Reading the interface between a nanobody and an FPG-type domain protein

The starting design is a 125-residue nanobody (VHH) modelled against an FPG-type domain-containing protein from Flavobacteriales, whose sequence here may cover only one domain. Every structure and outcome below is a computed prediction, with no affinity measurement behind it.

Target sequence: MPEGPTILNLKNRLVRFKGKTVTEATGYGEMDKTPLHNIKLMDIDAFGKNLIFVFKDFFVTVHLGLFGSVLINKRKKSNASFTLHFGDEEINFYISKTKLINGKPDKHFDYRTDILKEEFDGQYILSTLQQEYAEKMIGDALMEQQLFTGVGNIIRIEALYRAKIHPESLVKDIPEKKLIYLIETVVNYAFEFLEQSKKEEVKEKTLVYGRKNCPKDKSELAIEEMGKIKRKTYVCPKCQKRYQ

Starting design: DVQLVESGGGLVQPGGSLRLSCAASGFIDIITTMGWFRQAPGKEREFIGAIFPSVNLKYYAISERGRFTISRDNSKNTLYLQMNSLRPEDTAVYYCAATVGSSLDWDEGEGYDYWGQGTLVTVSS

Co-folded model of the target and the binder:
Amino acid sequence: MPEGPTILNLKNRLVRFKGKTVTEATGYGEMDKTPLHNIKLMDIDAFGKNLIFVFKDFFVTVHLGLFGSVLINKRKKSNASFTLHFGDEEINFYISKTKLINGKPDKHFDYRTDILKEEFDGQYILSTLQQEYAEKMIGDALMEQQLFTGVGNIIRIEALYRAKIHPESLVKDIPEKKLIYLIETVVNYAFEFLEQSKKEEVKEKTLVYGRKNCPKDKSELAIEEMGKIKRKTYVCPKCQKRYQ
Amino acid sequence: DVQLVESGGGLVQPGGSLRLSCAASGFIDIITTMGWFRQAPGKEREFIGAIFPSVNLKYYAISERGRFTISRDNSKNTLYLQMNSLRPEDTAVYYCAATVGSSLDWDEGEGYDYWGQGTLVTVSS
């Protein structure tokens, strides 16, 4: 499953298409592709887990989900769900969901919540956590895309371990200093993830995601579905404090 | 490999304002946290507040809430402390500090690797 850093790396690989003319769009996806004929691509952006193609009066989002993939100037034997054609070049998306949205991306998305954007606003995140998520488990709050845009299960698990916070701790019970430390840890790990993703080293470098034992004390990790979100979670009960 | 230089201290009347600057130079790309401290004569060093640039977050000591504002100019690598409604008890040497590692001790002096020389603020009639 792609997380925010994976999508940002993909955007950076595609930036050379900025300013080029889309000659047509094809694919089996249901989105109306007629506006995508002979139109200039103005910009490419990423927001959380969405790749964004910006045109004069609208933009197109592409979400890969769990199984989606992208090939540049290459094709799989299966049919692409969405293809952007640039004359003799092309970007092929497989098993993707696309939407055409009128207007500009910054009118539809709150960039203050994207963990990889310069606009990320830790002050806003901290206050929102304490005011609106007080009764929520921190492991669930980290997966809220309206709050931590681009956080997926790996970043959630790794950040909570590194911050030494048990995922089932309620936000209200976590000291403010630890919440600040967690927010820093999420962002710092997201940028580590970004670099590791370029080298296909993310899962090789995790401390607890996909592991059996804690790297510090060697005890068995608790591995189970946790929180109201019911996501597979790796926790060291000795290292990660349950705030209550 | 990181140097911090404070400026802007001086004499000010009660109720007045001052803006302190902390210029950072050297290997500044690795700084994770910057903070302001002060030390009045005969007193222990006191935390004023910190900024966490990577997450655009500021934290102020509860006692300083409302009168002091921390800001940063990324283009000049300069940290500021705006002090308003100054009182004689604000008289102190003011220090800028920075660290390169994340820690929970950013409200204590031991959490910082680099320190400026200090700038004296005197609040007196």
């Amino acid at each position: 499953m792609p997380e925010g850093p994976t999508i940002l790396n993909l955007k950076n690989r595609l930036v050379r298409f900025k300013g080029k003319t889309v000659t047509e769009a094809t694919g089996y996806g249901e989105m109306d592709k007629t506006p995508l004929h002979n139109i200039k691509l103005m910009d490419i952006d990423a927001f959380g887990k969405n790749l964004i193609f910006v045109f004069k009066d609208f933009f197109v989002t592409v979400h890969l989900g769990l199984f989606g993939s992208v090939l540049i100037n290459k094709r799989k034997k299966s049919n692409a769900s969405f293809t952007l054609h640039f004359g003799d070049e092309e970007i092929n998306f497989y098993i993707s969901k696309t939407k055409l949205i009128n207007g500009k991306p910054d009118k539809h998305f709150d960039y203050r919540t994207d963990i990889l954007k310069e606009e990320f606003d830790g002050q806003y995140i901290l206050s929102t956590l304490q005011q609106e998520y007080a009764e929520k488990m921190i492991g669930d709050a980290l997966m809220e895309q309206q709050l931590f845009t681009g956080v997926g299960n790996i970043i959630r698990i790794e950040a909570l371990y590194r911050a030494k916070i048990h995922p089932e701790s309620l936000v209200k019970d976590i000291p403010e200093k630890k919440l600040i430390y967690l927010i820093e840890t999420v962002v710092n790990y997201a940028f580590e993830f970004l670099e590791q993703s370029k080298k296909e080293e993310v899962k090789e470098k995790t401390l607890v995601y996909g592991r059996k034992n804690c790297p510090k004390d060697k005890s068995e990790l608790a591995i189970e579905e946790m929180g109201k979100i019911k996501r597979k979670t790796y926790v060291c009960p000795k290292c990660q404090k349950r705030y209550q | 490999d990181v140097q911090l230089v404070e400026s802007g201290g001086g004499l000010v009347q009660p109720g007045g304002s001052l803006r302190l600057s902390c210029a950072a130079s050297g290997f500044i790309d690795i700084i994770t946290t910057m903070g302001w401290f002060r030390q009045a004569p005969g007193k222990e060093r006191e935390f004023i507040g910190a900024i966490f640039p990577s997450v655009n977050l500021k934290y102020y000591a509860i006692s300083e809430r409302g009168r002091f504002t921390i800001s940063r100019d990324n283009s000049k690598n300069t940290l500021y402390l705006q002090m308003n409604s100054l009182r004689p008890e604000d008289t102190a040497v003011y220090y800028c500090a920075a660290t390169v590692g994340s820690s929970l001790d950013w409200d204590e002096g031991e959490g910082y690797d680099y320190w400026g020389q200090g700038t004296l603020v005197t609040v007196s009639s």

Residues are numbered sequentially along each chain, not by an antibody scheme. The nanobody sits across two helical stretches of the target, one carrying G122, Q123 and L126 and the other running from E176 to N188, and it reaches the loop at E118 to D121.

From the binder's CDR2, V55 rests against target F120, I183 and V187, while the binder's N56 and K58 form hydrogen bonds along the target's E118 to Q123 segment. Binder residues F52, L57 and Y59, with W106 from CDR3, gather around target I180. Elsewhere in CDR3, L104 lies against target K178 and Y181, and D107 forms a salt bridge with target K177. Each trial applies several binder substitutions together to the best design so far.

1. F52R with Y59D is expected to hurt badly. Both original rings lie against target I180, and Y59 also meets target E176. The variant cannot be placed reliably, so its contacts are unknown. A reasonable inference is that charged groups make poor neighbours for an isoleucine, and that an aspartate would also be repelled by E176. The starting design is kept.

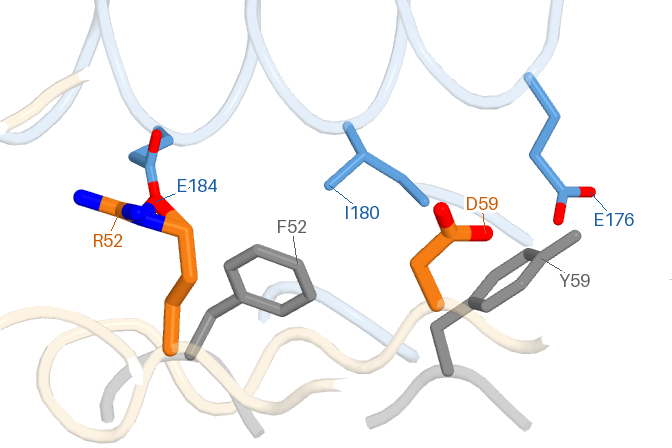
Binder substitutions Y59D and F52R near target E176, I180 and E184, with old side chains in gray, new ones in orange and target residues in blue. The close-ups each come from a single predicted structure, whose polar contacts are dashed; the text goes by what most predictions agree on, which may be fewer bonds.

2. L57T and W106M together are predicted to be very harmful. Binder L57 spans both helical stretches, touching target G122, L126 and I180, while W106 covers target K177 and I180. No dependable binding arrangement emerges for the variant. Threonine is shorter and more polar than leucine, and methionine lacks tryptophan's broad face, so either could leave I180 less well covered.

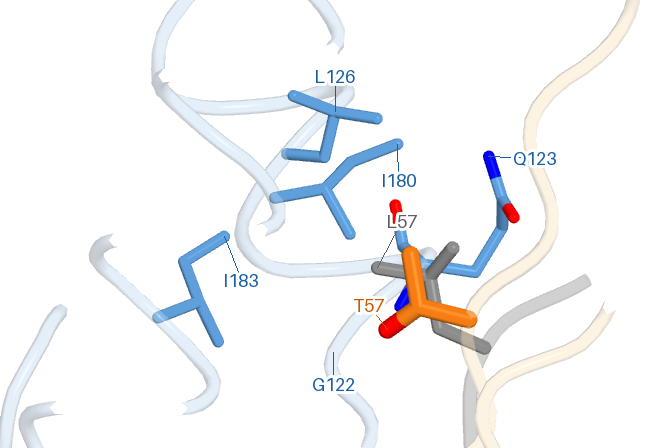
Binder L57T among target G122, Q123, L126, I180 and I183.

3. Combining F52I, Y59W and D107W is expected to hurt severely. The substitutions reshape two side chains that meet target I180 and remove the charge that pairs with target K177. The nanobody's position becomes uncertain. All three new residues are largely hydrophobic, which suggests that hydrophobicity alone cannot stand in for shape and charge matching.

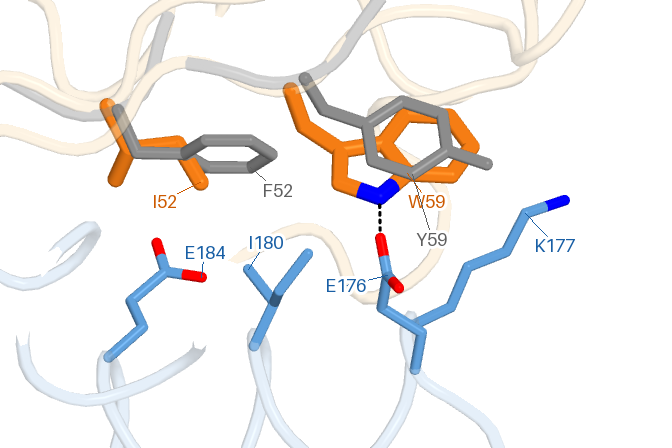
Binder Y59W and F52I beside target E176, K177, I180 and E184.

4. For T33Y with Y59N, the prediction is substantial harm. Binder position 33 only grazes target E184, as either threonine or tyrosine. N59 still touches target I180 and makes a hydrogen bond to target E176, where the tyrosine had rested against it. The new bond may be a poor trade for an aromatic surface, although the bulk added at 33 could also be responsible.

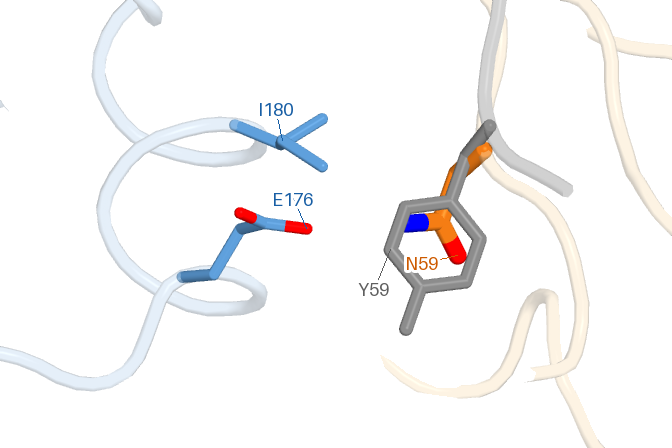
Binder Y59N with target E176 and I180.

5. L57S paired with Y59W is predicted to be strongly harmful. The original residues both touch target I180, and the variant finds no convincing placement. Serine is probably too small and polar to reach from target L126 to I180 as leucine does, and tryptophan may fit poorly beside target E176. The two effects cannot be separated here.

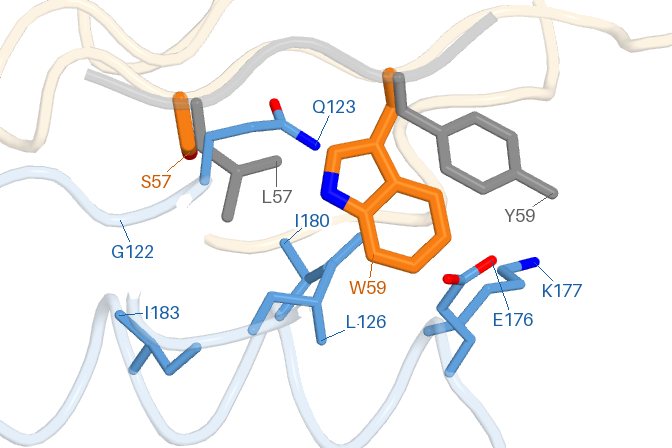
Binder Y59W and L57S, laid onto the earlier design's pose, near target G122, L126, E176 and I180.

6. S54G, K58G and S103G are expected to hurt, clearly but less than the preceding sets. The contacts do little to explain it. G58 keeps the backbone hydrogen bond to target Q123, G54 and G103 still brush target V187 and Y181 respectively, and binder L104 even gains contact with target K177. Glycines may make the loops more flexible and so more costly to order on binding.

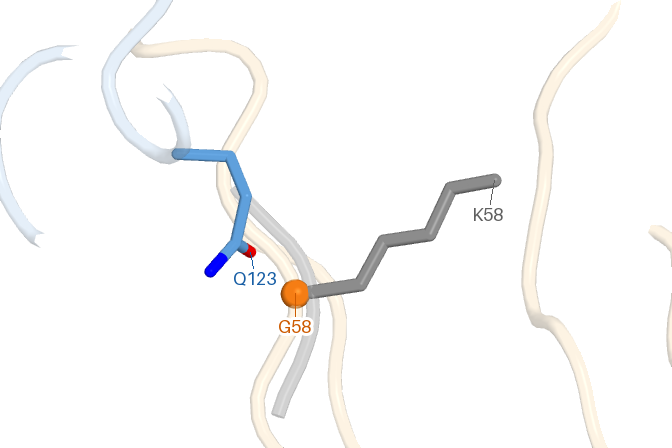
Binder K58G next to target Q123.

7. With L57T, K58I and S103N, the predicted effect is very harmful. Originally, K58 bonds to target Q123 through its backbone and S103 only skims target Y181, whereas L57 lies between the target helices. Shortening the leucine is therefore a natural suspect, as in trial 2, but there is no trustworthy model of the new interface to check this against.

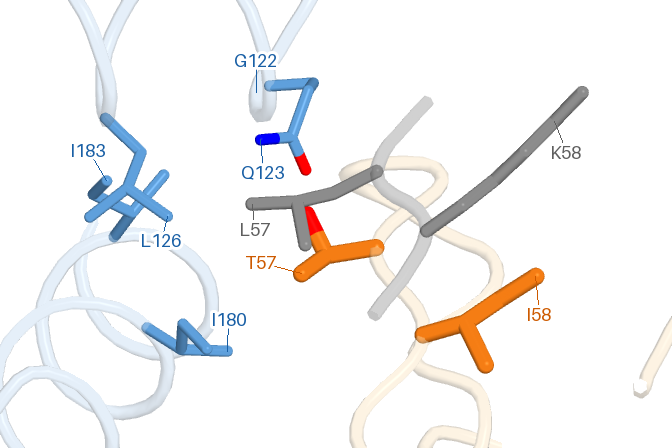
Binder L57T and K58I alongside target G122, Q123, L126, I180 and I183.

8. S54Y, L57W and K58Q are expected to hurt greatly. Large rings replace a serine at the edge of target V187 and N188 and the leucine that meets target G122, L126 and I180. How the variant would sit is unresolved, though crowding is plausible. Designs with both smaller and larger residues at 57 have now fared poorly, hinting at a space that suits leucine's shape.

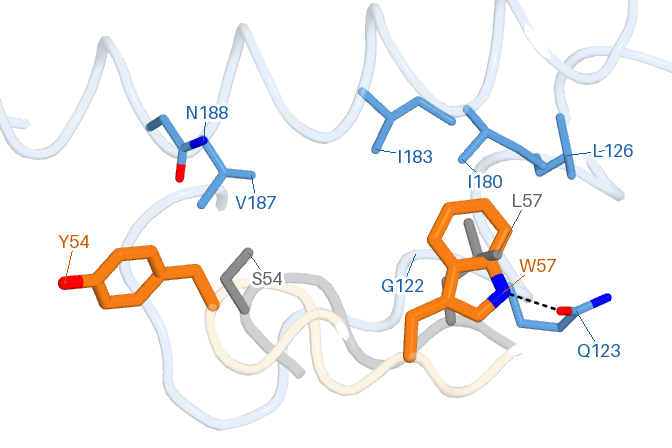
Binder L57W and S54Y, with target residues including G122, L126, I180, V187 and N188.

9. F52L, V55I and L104Y are predicted to be harmless, with no clear gain. I55 keeps the valine's contacts and adds target E184, while Y104 adds packing against target K177 to that with K178 and Y181. In contrast, L52 only just reaches target I180, and binder Y59 loses its contact with target E176. Gains and losses may be cancelling. The starting design remains the best design so far.

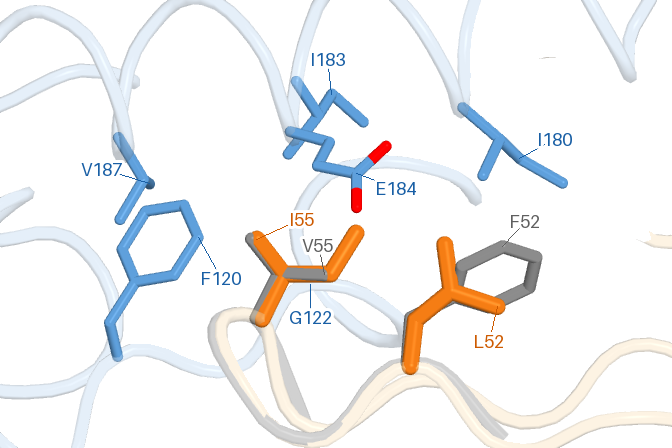
Binder V55I and F52L facing target F120, G122, I180, I183, E184 and V187.

10. L57G together with L104H is expected to hurt a great deal. Glycine removes the side chain that joins the target helices, and histidine puts a more polar group where leucine lay against target K178 and Y181. Either could cost nonpolar contact, but the modelled complex is too uncertain to show what remains.

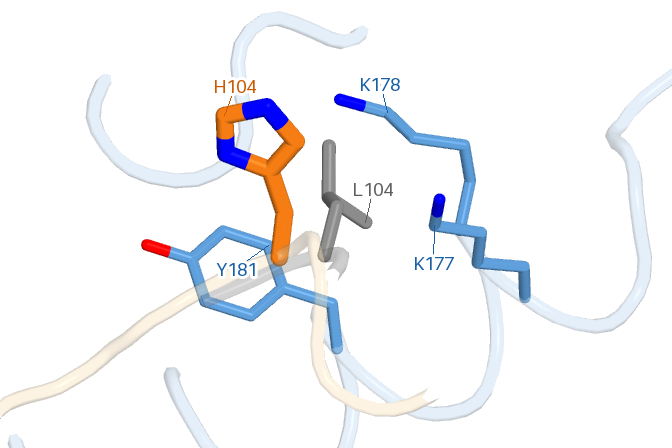
Binder L104H near target K177, K178 and Y181.

11. T32K, V55I and L104Y are predicted to be helpful. I55 again adds target E184, and Y104 lies along target K177, K178 and Y181, though the backbone hydrogen bond to K177 is gone. K32 lightly touches target E184 and N188, where its positive charge may suit the glutamate, and binder S102 gains a hydrogen bond to N188. Trial 9 shares two of these substitutions, so the difference could come from keeping F52, adding K32, or both. All three substitutions are carried forward in the new best design so far.

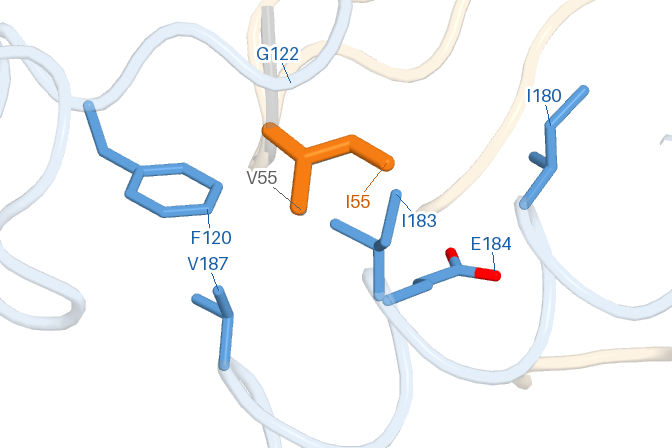
Binder V55I amid target F120, G122, I180, I183, E184 and V187.

12. Adding I55M, K58P and Y59N is expected to hurt sharply. The variant has no well-defined position on the target, and each substitution offers a possible reason. Flexible methionine replaces a branched residue fitted against target F120, I183, E184 and V187. Proline constrains the backbone where it bonds to target Q123. Asparagine removes the ring beside target E176 and I180, as in trial 4. The trial 11 design stays.

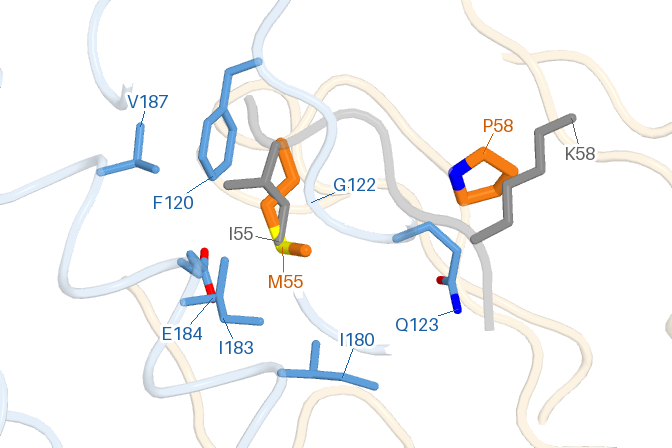
Binder I55M and K58P, with target residues including F120, G122, Q123, I183 and V187.

13. N56T and L57K are predicted to be highly harmful. Binder N56 hydrogen-bonds to the backbone of target E118 and F120, which threonine may be too short to reach. L57 now touches target G122, Q123, L126 and I180, and lysine would bring a charge into this mostly nonpolar space. Both explanations are inferences, since the variant cannot be positioned with confidence.

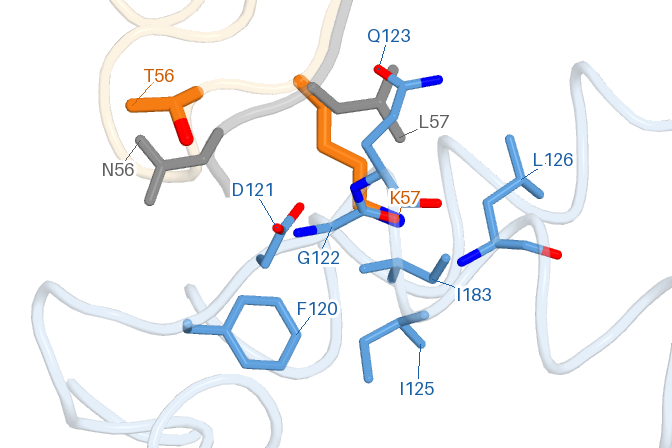
Binder L57K and N56T, laid onto the earlier design's pose, near target F120, G122, Q123 and L126.

14. S103T with E108R is expected to help. The contacts offer little explanation: T103 only brushes target Y181, as the serine did, and R108 makes no lasting contact where the glutamate grazed target K177. A change in CDR3's preferred shape or in overall charge might contribute, but neither substitution is tested alone. Both join the best design so far.

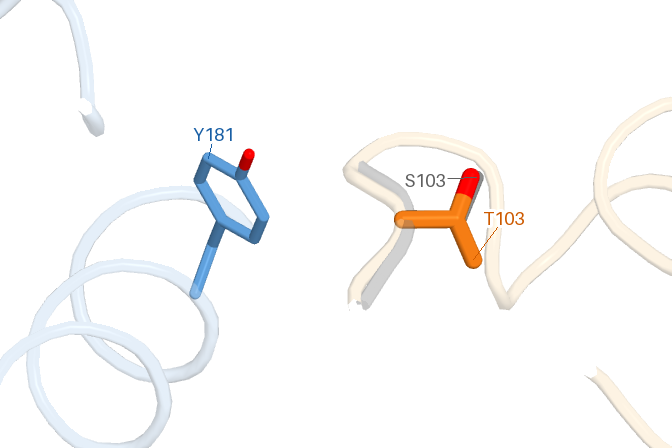
Binder S103T beside target Y181.

15. K32L, T103V and D105I are predicted to be very harmful. L32 loses the lysine's light contacts with target E184 and N188, and I105 loses the aspartate's glancing contact with target K177, while V103 still skims target Y181. The hydrogen bond from binder S102 to N188 also disappears. These rim positions may need polar groups that tolerate water and complement nearby charges. The substitutions are discarded.

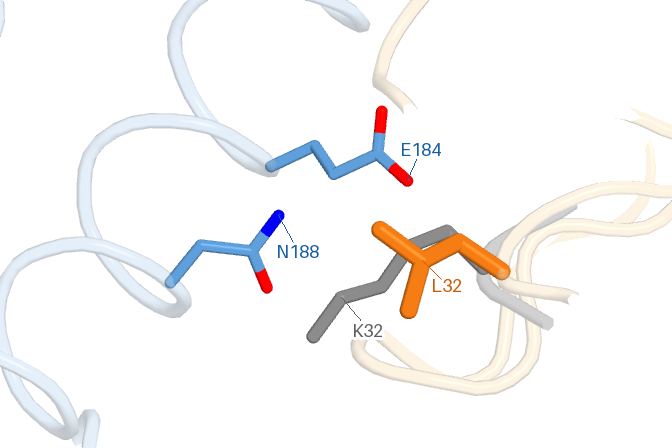
Binder K32L with target E184 and N188.

The best design overall comes from trial 14 and carries T32K, V55I, S103T, L104Y and E108R. It is predicted to be far better than the start, and its interface is modelled with confidence. In that model, unchanged binder residues also contribute a hydrogen bond from T33 to target E184 and a salt bridge from framework R65 to target E176.

Final design: DVQLVESGGGLVQPGGSLRLSCAASGFIDIIKTMGWFRQAPGKEREFIGAIFPSINLKYYAISERGRFTISRDNSKNTLYLQMNSLRPEDTAVYYCAATVGSTYDWDRGEGYDYWGQGTLVTVSS

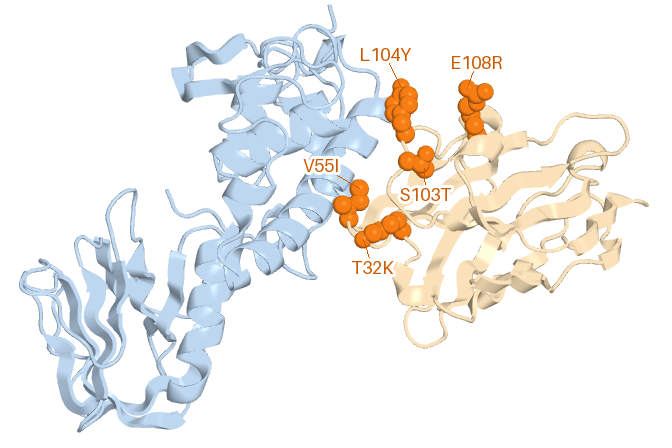
The whole final complex, with the target in pale blue, the binder in pale orange and side chains that differ from the start as orange spheres.

For this target, the predictions favor a closely fitted hydrophobic cluster around I180, made of the binder's aromatic F52, Y59 and W106 and a leucine at 57 that bridges the helices. Beside it, they favor a branched aliphatic residue at binder position 55 against target F120, I183 and V187, and they accommodate a tyrosine at 104 along target K177, K178 and Y181. Polar contacts frame this core: binder N56 to the target loop's backbone, the backbone at binder positions 55 and 58 to target G122 and Q123, and binder T33, R65, S102 and D107 to target E184, E176, N188 and K177 respectively.

Because substitutions come in groups, the cautions apply to combinations more firmly than to single residues. The predictions disfavor sets that replace binder L57 or Y59, bring charge next to target I180, put several glycines or a proline into the contacting loops, or make the binder's polar rim at 32, 103 and 105 hydrophobic.